User: The target is the ethanolamine utilization protein EutQ: MTGVTVTKPSYSAAEDRDFGPAKIEHRTAGTALSKLGTYFMVFQEDFYSDPWQLQYEESIFVIKGQLRIREGDKVTVGDPGDLVVLPKGVIVEYGGDIGTEVVLSITPVNWRDEI
The starting nanobody, numbered sequentially along its chain, is: EVQLVESGGGLVQPGGSLRLSCAASGRTFLIQAMAWFRQAPGQEREFVAGIRWARGTTLYADSVRGRFTNSRDNSKNTLYLQMNSLRAEDTAVYYCAAYIGPVFVTQTDEEAYDYWGQGTLVTVSS

Folding the sequences together gives this model.
Amino acid sequence: MTGVTVTKPSYSAAEDRDFGPAKIEHRTAGTALSKLGTYFMVFQEDFYSDPWQLQYEESIFVIKGQLRIREGDKVTVGDPGDLVVLPKGVIVEYGGDIGTEVVLSITPVNWRDEI
Amino acid sequence: EVQLVESGGGLVQPGGSLRLSCAASGRTFLIQAMAWFRQAPGQEREFVAGIRWARGTTLYADSVRGRFTNSRDNSKNTLYLQMNSLRAEDTAVYYCAAYIGPVFVTQTDEEAYDYWGQGTLVTVSS
Repeated sequence: MTGVTVTKPSYSAAEDRDFGPAKIEHRTAGTALSKLGTYFMVFQEDFYSDPWQLQYEESIFVIKGQLRIREGDKVTVGDPGDLVVLPKGVIVEYGGDIGTEVVLSITPVNWRDEI
Repeated sequence: EVQLVESGGGLVQPGGSLRLSCAASGRTFLIQAMAWFRQAPGQEREFVAGIRWARGTTLYADSVRGRFTNSRDNSKNTLYLQMNSLRAEDTAVYYCAAYIGPVFVTQTDEEAYDYWGQGTLVTVSS
């Protein structure tokens, strides 16, 4: 495929907040990457997403604000500069202060093909 | 994978009622939302009603609000659509759809949904 490329933020308007508290952009969609998917998220509401069981491995780097990952009664906090890691199979809810920005990566990005 | 099977369609008079069911099977633990869409002959498929699976929160198209009720039974992995005060313009094939994953999606956008049933025909006629 082609060599090194740059993708830029575009963030389409997020119209359905019933699925979770954040807007998200798949920043590697349409690129040559086949296994690694990278997303940017901005938290717009101060509540937790519904529980989701990860079908992939995930890392989340906190750019600004405060990320909170809830597993039942346990909450893991990520501050700016922290890296939060989520193994496949964990059941988590995503939360954060309004305005929190993170970049996250998952592998494999094509996990829907493998379940 | 997830399979969806609709049932409950049929012929009904204007003003009548009908209840559709959509039974989900397979890896149903992955389902985060489900929705009903419909397609009349010669028309594009359109959103009717959606539901967040865990919380049961529903969203309705304006054309059906107040007449249709979306609900689910988690123990049976079944989505229901209660259709009251039916009109001729409600005639369509009704499809059940399921969304997988935590990614934010526009609930009314048919391209967001990962799995689809084969449809059940509803005819509203005198």

Expert: Every structure and binding outcome here comes from computation, not measurement.

User: What do G101I and Q107K in CDR3 do?

Expert: They are predicted to weaken binding greatly. Gly101 originally grazes the target's Trp52, Trp111 and Arg112, while Gln107 rests against its Phe19. The variant has no reliable pose, possibly because isoleucine needs more room than glycine leaves.

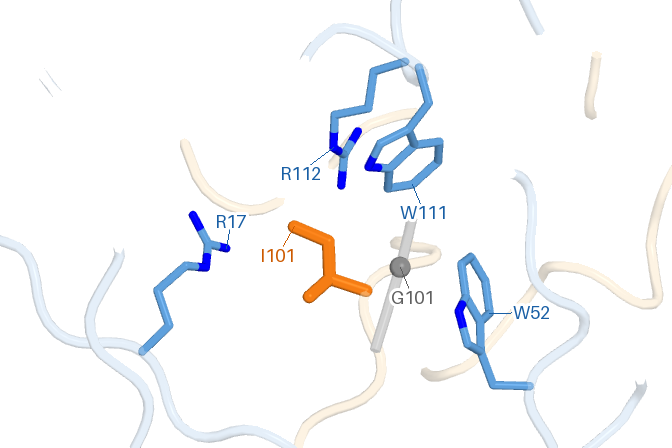
G101I, with the old side chain gray, the new orange, and target residues Arg17, Trp52, Trp111 and Arg112 blue. Throughout, dashed lines are the polar contacts of just the one model drawn; the text counts only contacts that most of the models share.

User: How about G101Y with P102A?

Expert: Predicted binding weakens sharply. In the incumbent, the best design so far, Pro102 lies against the target's Trp52. No dependable pose emerges, and exchanging both a flexible glycine and a rigid proline may reshape CDR3.

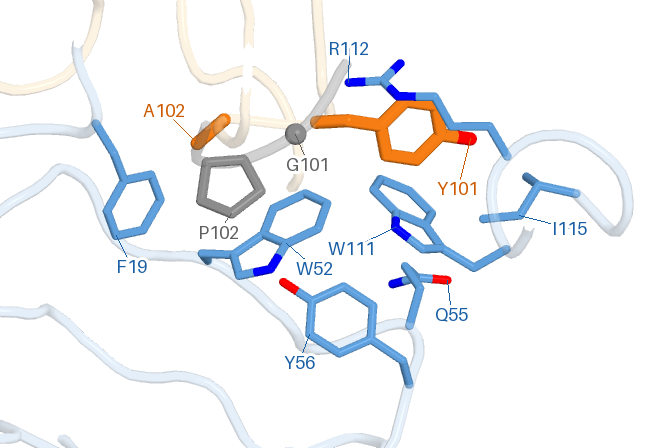
G101Y and P102A, with target residues including Trp52, Trp111 and Arg112.

User: And I100Y with Q107R?

Expert: Predicted binding is essentially unchanged, so the incumbent stays. Tyr100 keeps isoleucine's contact with the target's Trp111 and its backbone hydrogen bond to Arg112, and also reaches Ile115. Arg107 still meets the target's Phe19. However, the binder's Leu30 leaves the target's Trp52 and Ala33 leaves its Phe19, perhaps cancelling the gain.

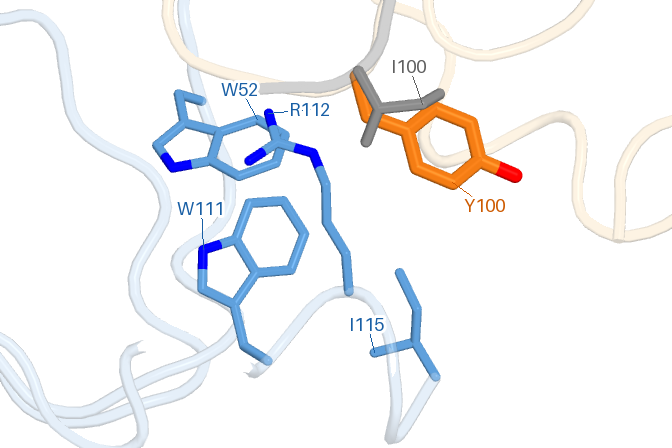
I100Y, with the target's Trp52, Trp111, Arg112 and Ile115.

User: What about Y99F, P102M and V105K?

Expert: This variant is predicted to weaken binding. In the incumbent, Tyr99 brushes the target's Arg112, Pro102 meets its Trp52, and Val105 covers its Phe19. Trading small nonpolar groups for longer, flexible chains could disturb that fit, but the new contacts cannot be placed reliably.

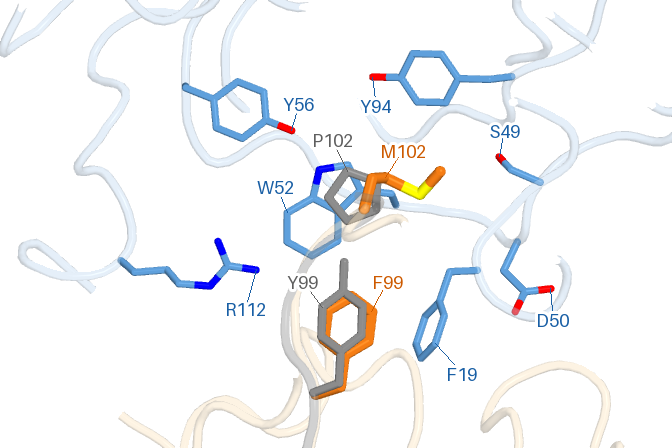
P102M and Y99F, with target residues including Trp52, Tyr94 and Arg112.

User: What happens with Q32H and F104G?

Expert: Binding is predicted to weaken, and the pose becomes uncertain. Gln32 in CDR1 originally touches the target's Trp52, and Phe104 its Ile24. Glycine removes a whole hydrophobic ring, a plausible cost, though histidine may also contribute.

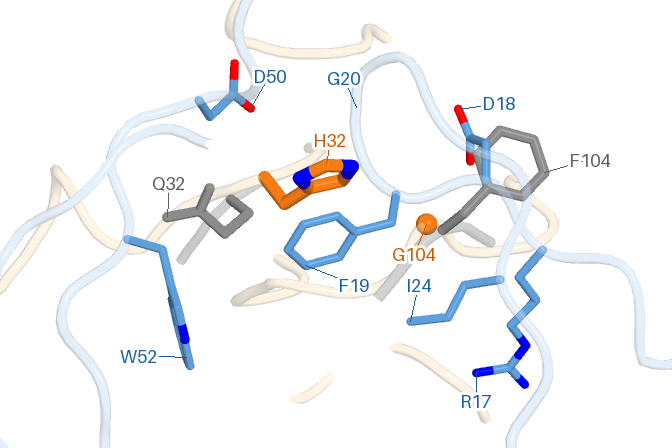
F104G and Q32H, with target residues including Ile24 and Trp52.

User: And R52H with I100R?

Expert: The prediction is much weaker binding, without a trustworthy pose. The incumbent's Arg52, in CDR2, touches the target's Phe19 and forms a salt bridge with its Asp50, which a shorter, mostly neutral histidine is unlikely to preserve. Arg100 would also bring positive charge near the target's Arg112.

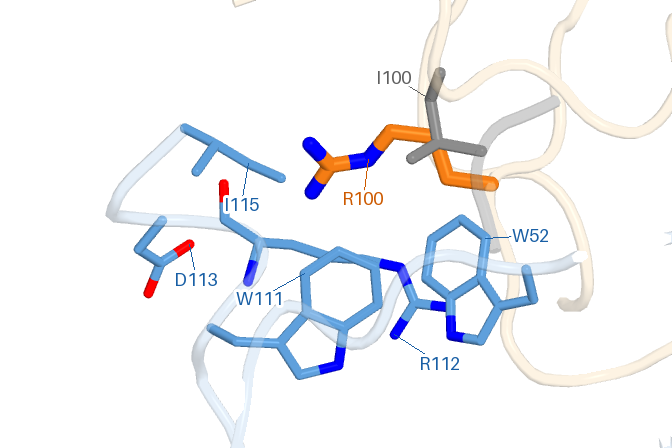
I100R, with target residues including Trp111 and Arg112.

User: How does P102Y with T106P fare?

Expert: It is predicted to weaken binding severely, leaving the pose unresolved. Tyrosine may be too bulky for proline's spot against the target's Trp52. Thr106 only skims the target's Glu15 and Asp16, but proline there could constrain the loop.

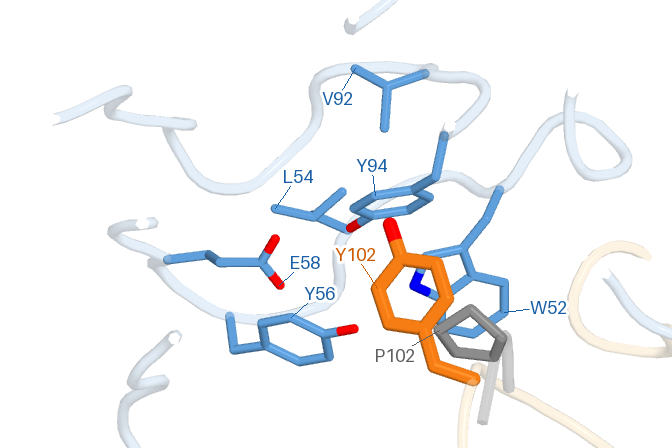
P102Y laid onto the earlier design's pose, with target residues including Trp52, Tyr56 and Tyr94.

User: What do Y99R and A112E do?

Expert: They are predicted to strengthen binding, and the variant becomes the incumbent. The replaced positions do not explain it: Arg99 puts a like charge near the target's Arg112, which tyrosine only brushed, and binder position 112 has no stable contact before or after. The benefit may be indirect, since the binder's Leu59 now meets the target's Phe19 and Phe104 gains a backbone hydrogen bond with its Ala22.

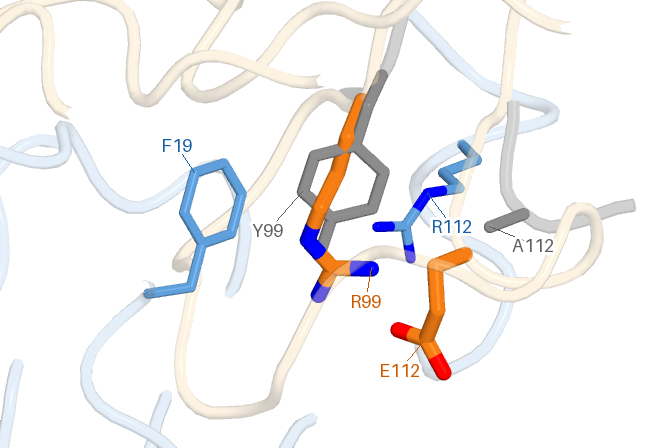
Y99R and A112E, with the target's Phe19 and Arg112.

User: What about P102G and Q107G?

Expert: Predicted binding weakens greatly, and no reliable pose remains. The incumbent's Pro102 sits against the target's Trp52 and Tyr94, and Gln107 against its Phe19. Glycines remove those side chains and probably loosen CDR3.

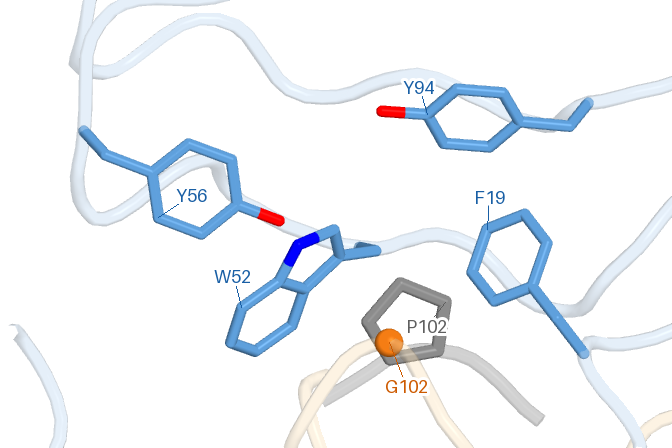
P102G, with the target's Phe19, Trp52, Tyr56 and Tyr94.

User: And L30I with I100V?

Expert: This pair is predicted to strengthen binding and is carried forward. Ile30 in CDR1 keeps leucine's contacts with the target's Trp52 and Gln55 but exchanges Ile115 for Trp111. Val100 stays against the target's Trp111 and Arg112, while its backbone hydrogen bond moves from Arg112 to Arg17.

The pose shifts, perhaps because these branched side chains fit differently around the target's Trp111. The binder's Glu1 gains a backbone hydrogen bond with the target's Glu114, and Arg27 bonds to its Gln55 and Trp111 backbone. These gains apparently outweigh the binder's Gln32, Arg52 and Ala54 losing contacts with the target's Pro51, Phe19 and Asp50, respectively.

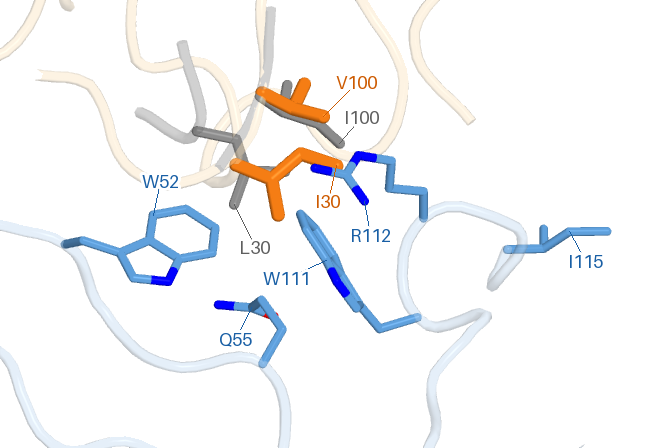
I100V and L30I, with target residues including Trp52, Gln55 and Trp111.

User: What follows from P102M with E112Q?

Expert: Much weaker binding is predicted, with no credible pose. Methionine replaces the compact ring lying against the target's Trp52 and Tyr94. The incumbent's Glu112 now hydrogen-bonds to the backbone of the target's Asp18 despite their like charges. Glutamine could retain that bond, so losing proline seems the likelier cause.

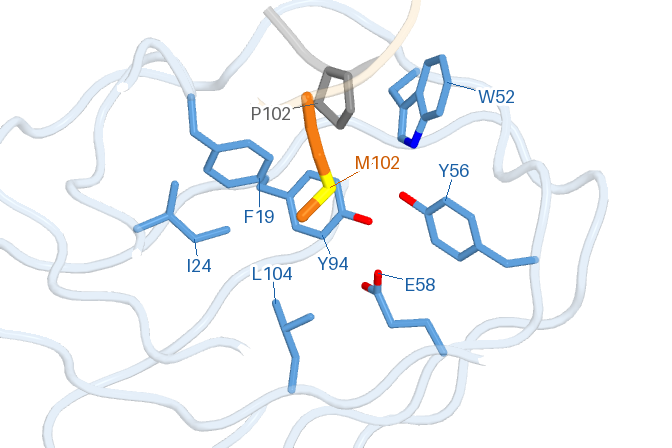
P102M, with target residues including Trp52, Tyr56 and Tyr94.

User: How about I30L, Q107K and E112K?

Expert: Together they are predicted to weaken binding markedly. Lys107 keeps glutamine's hydrogen bond to the target's Asp18 backbone, and Lys112 trades its own for a salt bridge with Asp18. However, Leu30 loses the target's Trp52 and Trp111, touching Gln55 and Ile115, and the hydrogen bonds gained by the binder's Glu1 and Arg27 disappear. Better charge pairing apparently cannot offset these losses.

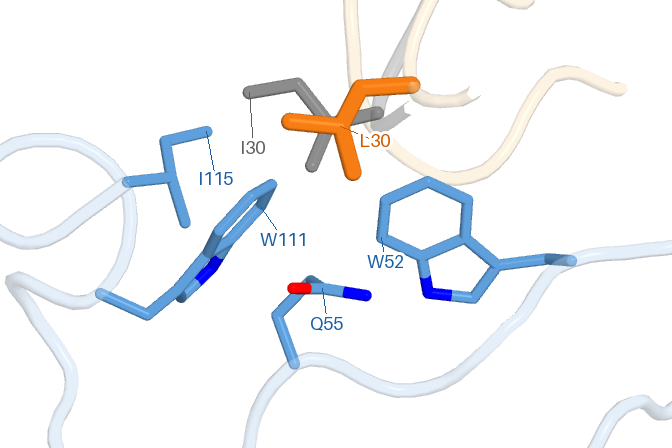
I30L, with the target's Trp52, Gln55, Trp111 and Ile115.

User: And G101Y with P102E?

Expert: Binding is predicted to weaken drastically, and the pose is undetermined. Tyrosine adds bulk where glycine just skims the target's Trp52 and Trp111. Glutamate would put a charge against its aromatic Trp52 and Tyr94, probably a poor substitute for proline.

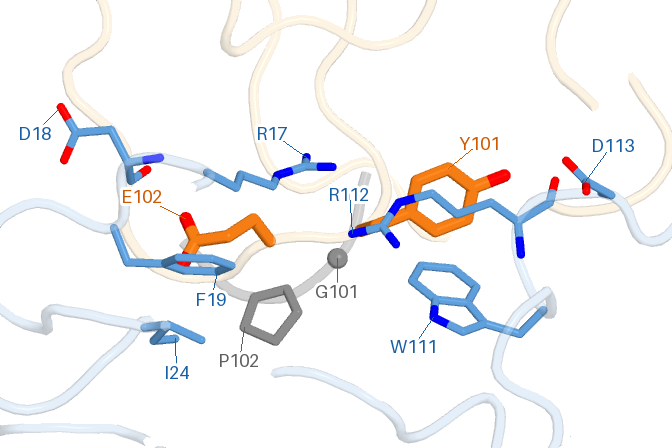
P102E and G101Y laid onto the earlier design's pose, with target residues including Phe19, Trp111 and Arg112.

User: What do I30T and D114W do?

Expert: They are predicted to weaken binding greatly. The smaller, polar Thr30 loses the target's Trp52 and Trp111, much as leucine does. Trp114 touches the target's Arg112 but gives up aspartate's salt bridge with Arg17. The binder's Glu1 and Arg27 also lose hydrogen bonds to the target's backbone, which new CDR3 contacts with its Pro21, Met41 and Arg112 seem unable to compensate for.

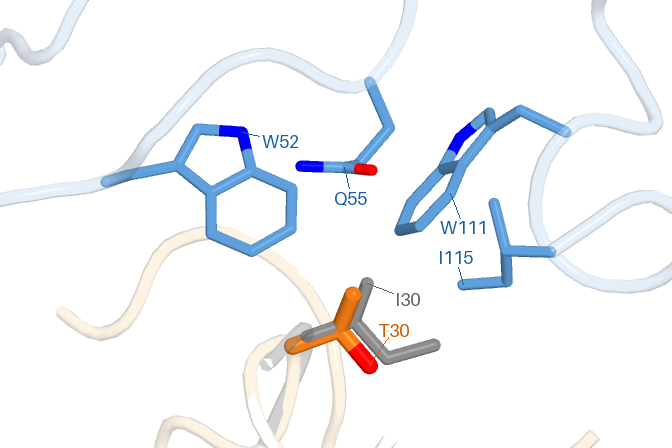
I30T, with the target's Trp52, Gln55, Trp111 and Ile115.

User: What about A33L, R55D and T106V?

Expert: This variant is predicted to strengthen binding and becomes the incumbent. Binder positions 33 and 106 make no lasting target contact before or after. Arg55 in CDR2 had salt bridges with the target's Asp50 and Glu93 and a hydrogen bond to its Ser49 backbone, but lay near its like-charged Arg70. Asp55 makes none of these contacts.

Meanwhile, the binder's Gln32 regains its hydrogen bond to the target's Pro51 backbone and Ala54 returns to Asp50, although Arg27 loses its bond to the target's Gln55. The loops may settle better, but the contacts do not clearly explain the gain.

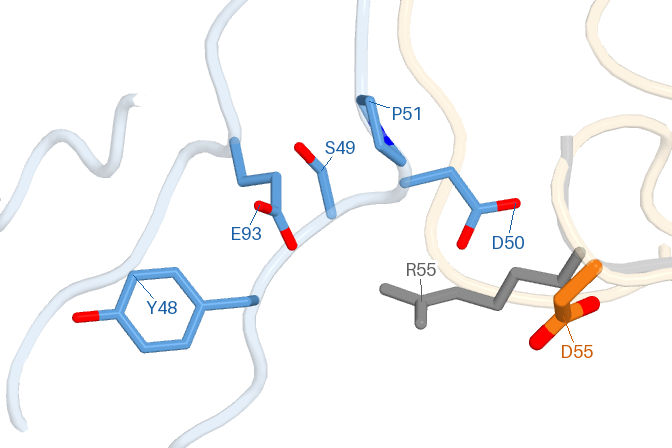
R55D, with target residues including Ser49, Asp50 and Glu93.

User: And R99D, F104I and D114T?

Expert: Predicted binding weakens steeply, with no dependable pose. The incumbent's Arg99 hydrogen-bonds to the target's Asp18 backbone, and aspartate there might be repelled. Phe104 spreads across the target's Phe19, Pro21, Ala22, Tyr48 and Ser49, a surface isoleucine probably covers less well. Threonine cannot keep Asp114's salt bridge to the target's Arg17.

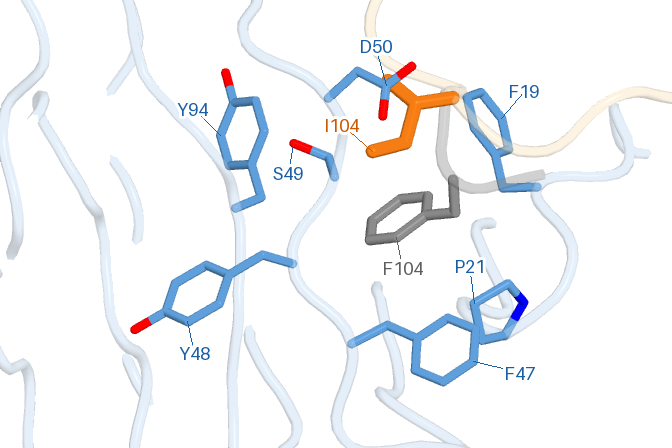
F104I laid onto the earlier design's pose, with target residues including Phe19, Pro21 and Tyr48.

User: Which design is best overall?

Expert: The incumbent carrying L30I, A33L, R55D, Y99R, I100V, T106V and A112E has a confidently modelled interface and is predicted to bind far more strongly than the start.
Its sequence is: EVQLVESGGGLVQPGGSLRLSCAASGRTFIIQLMAWFRQAPGQEREFVAGIRWADGTTLYADSVRGRFTNSRDNSKNTLYLQMNSLRAEDTAVYYCAARVGPVFVVQTDEEEYDYWGQGTLVTVSS

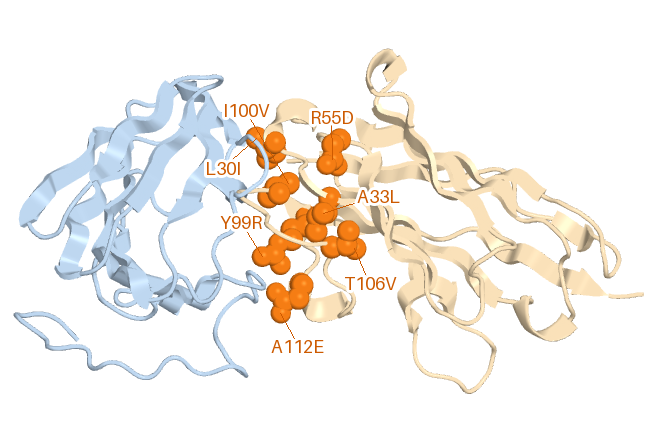
The final complex, with the target pale blue, the binder pale orange, and side chains that differ from the start as orange spheres.

User: What does this target want from a binder?

Expert: The predictions favor compact nonpolar groups against the target's aromatic residues: Ile30 against Trp52 and Trp111, Val100 against Trp111, and Pro102 against Trp52 and Tyr94. They also favor a tiny Gly101 and a broad Phe104 ring beside the target's Phe19 and Tyr48.

Around this core, the favored design pairs its Arg27, Arg52 and Asp114 with the target's oppositely charged Glu114, Asp50 and Arg17, respectively. Its polar Arg99, Gln107 and Glu112 engage the target's Asp18 backbone.

The predictions argue against enlarging Gly101, replacing Pro102, shrinking Phe104, or swapping Ile30 for leucine or threonine. Salt bridges alone are a poor guide, since predicted binding weakens in a variant that adds one and strengthens in another that sheds some. Because every variant combines replacements, these preferences for individual positions remain inferences.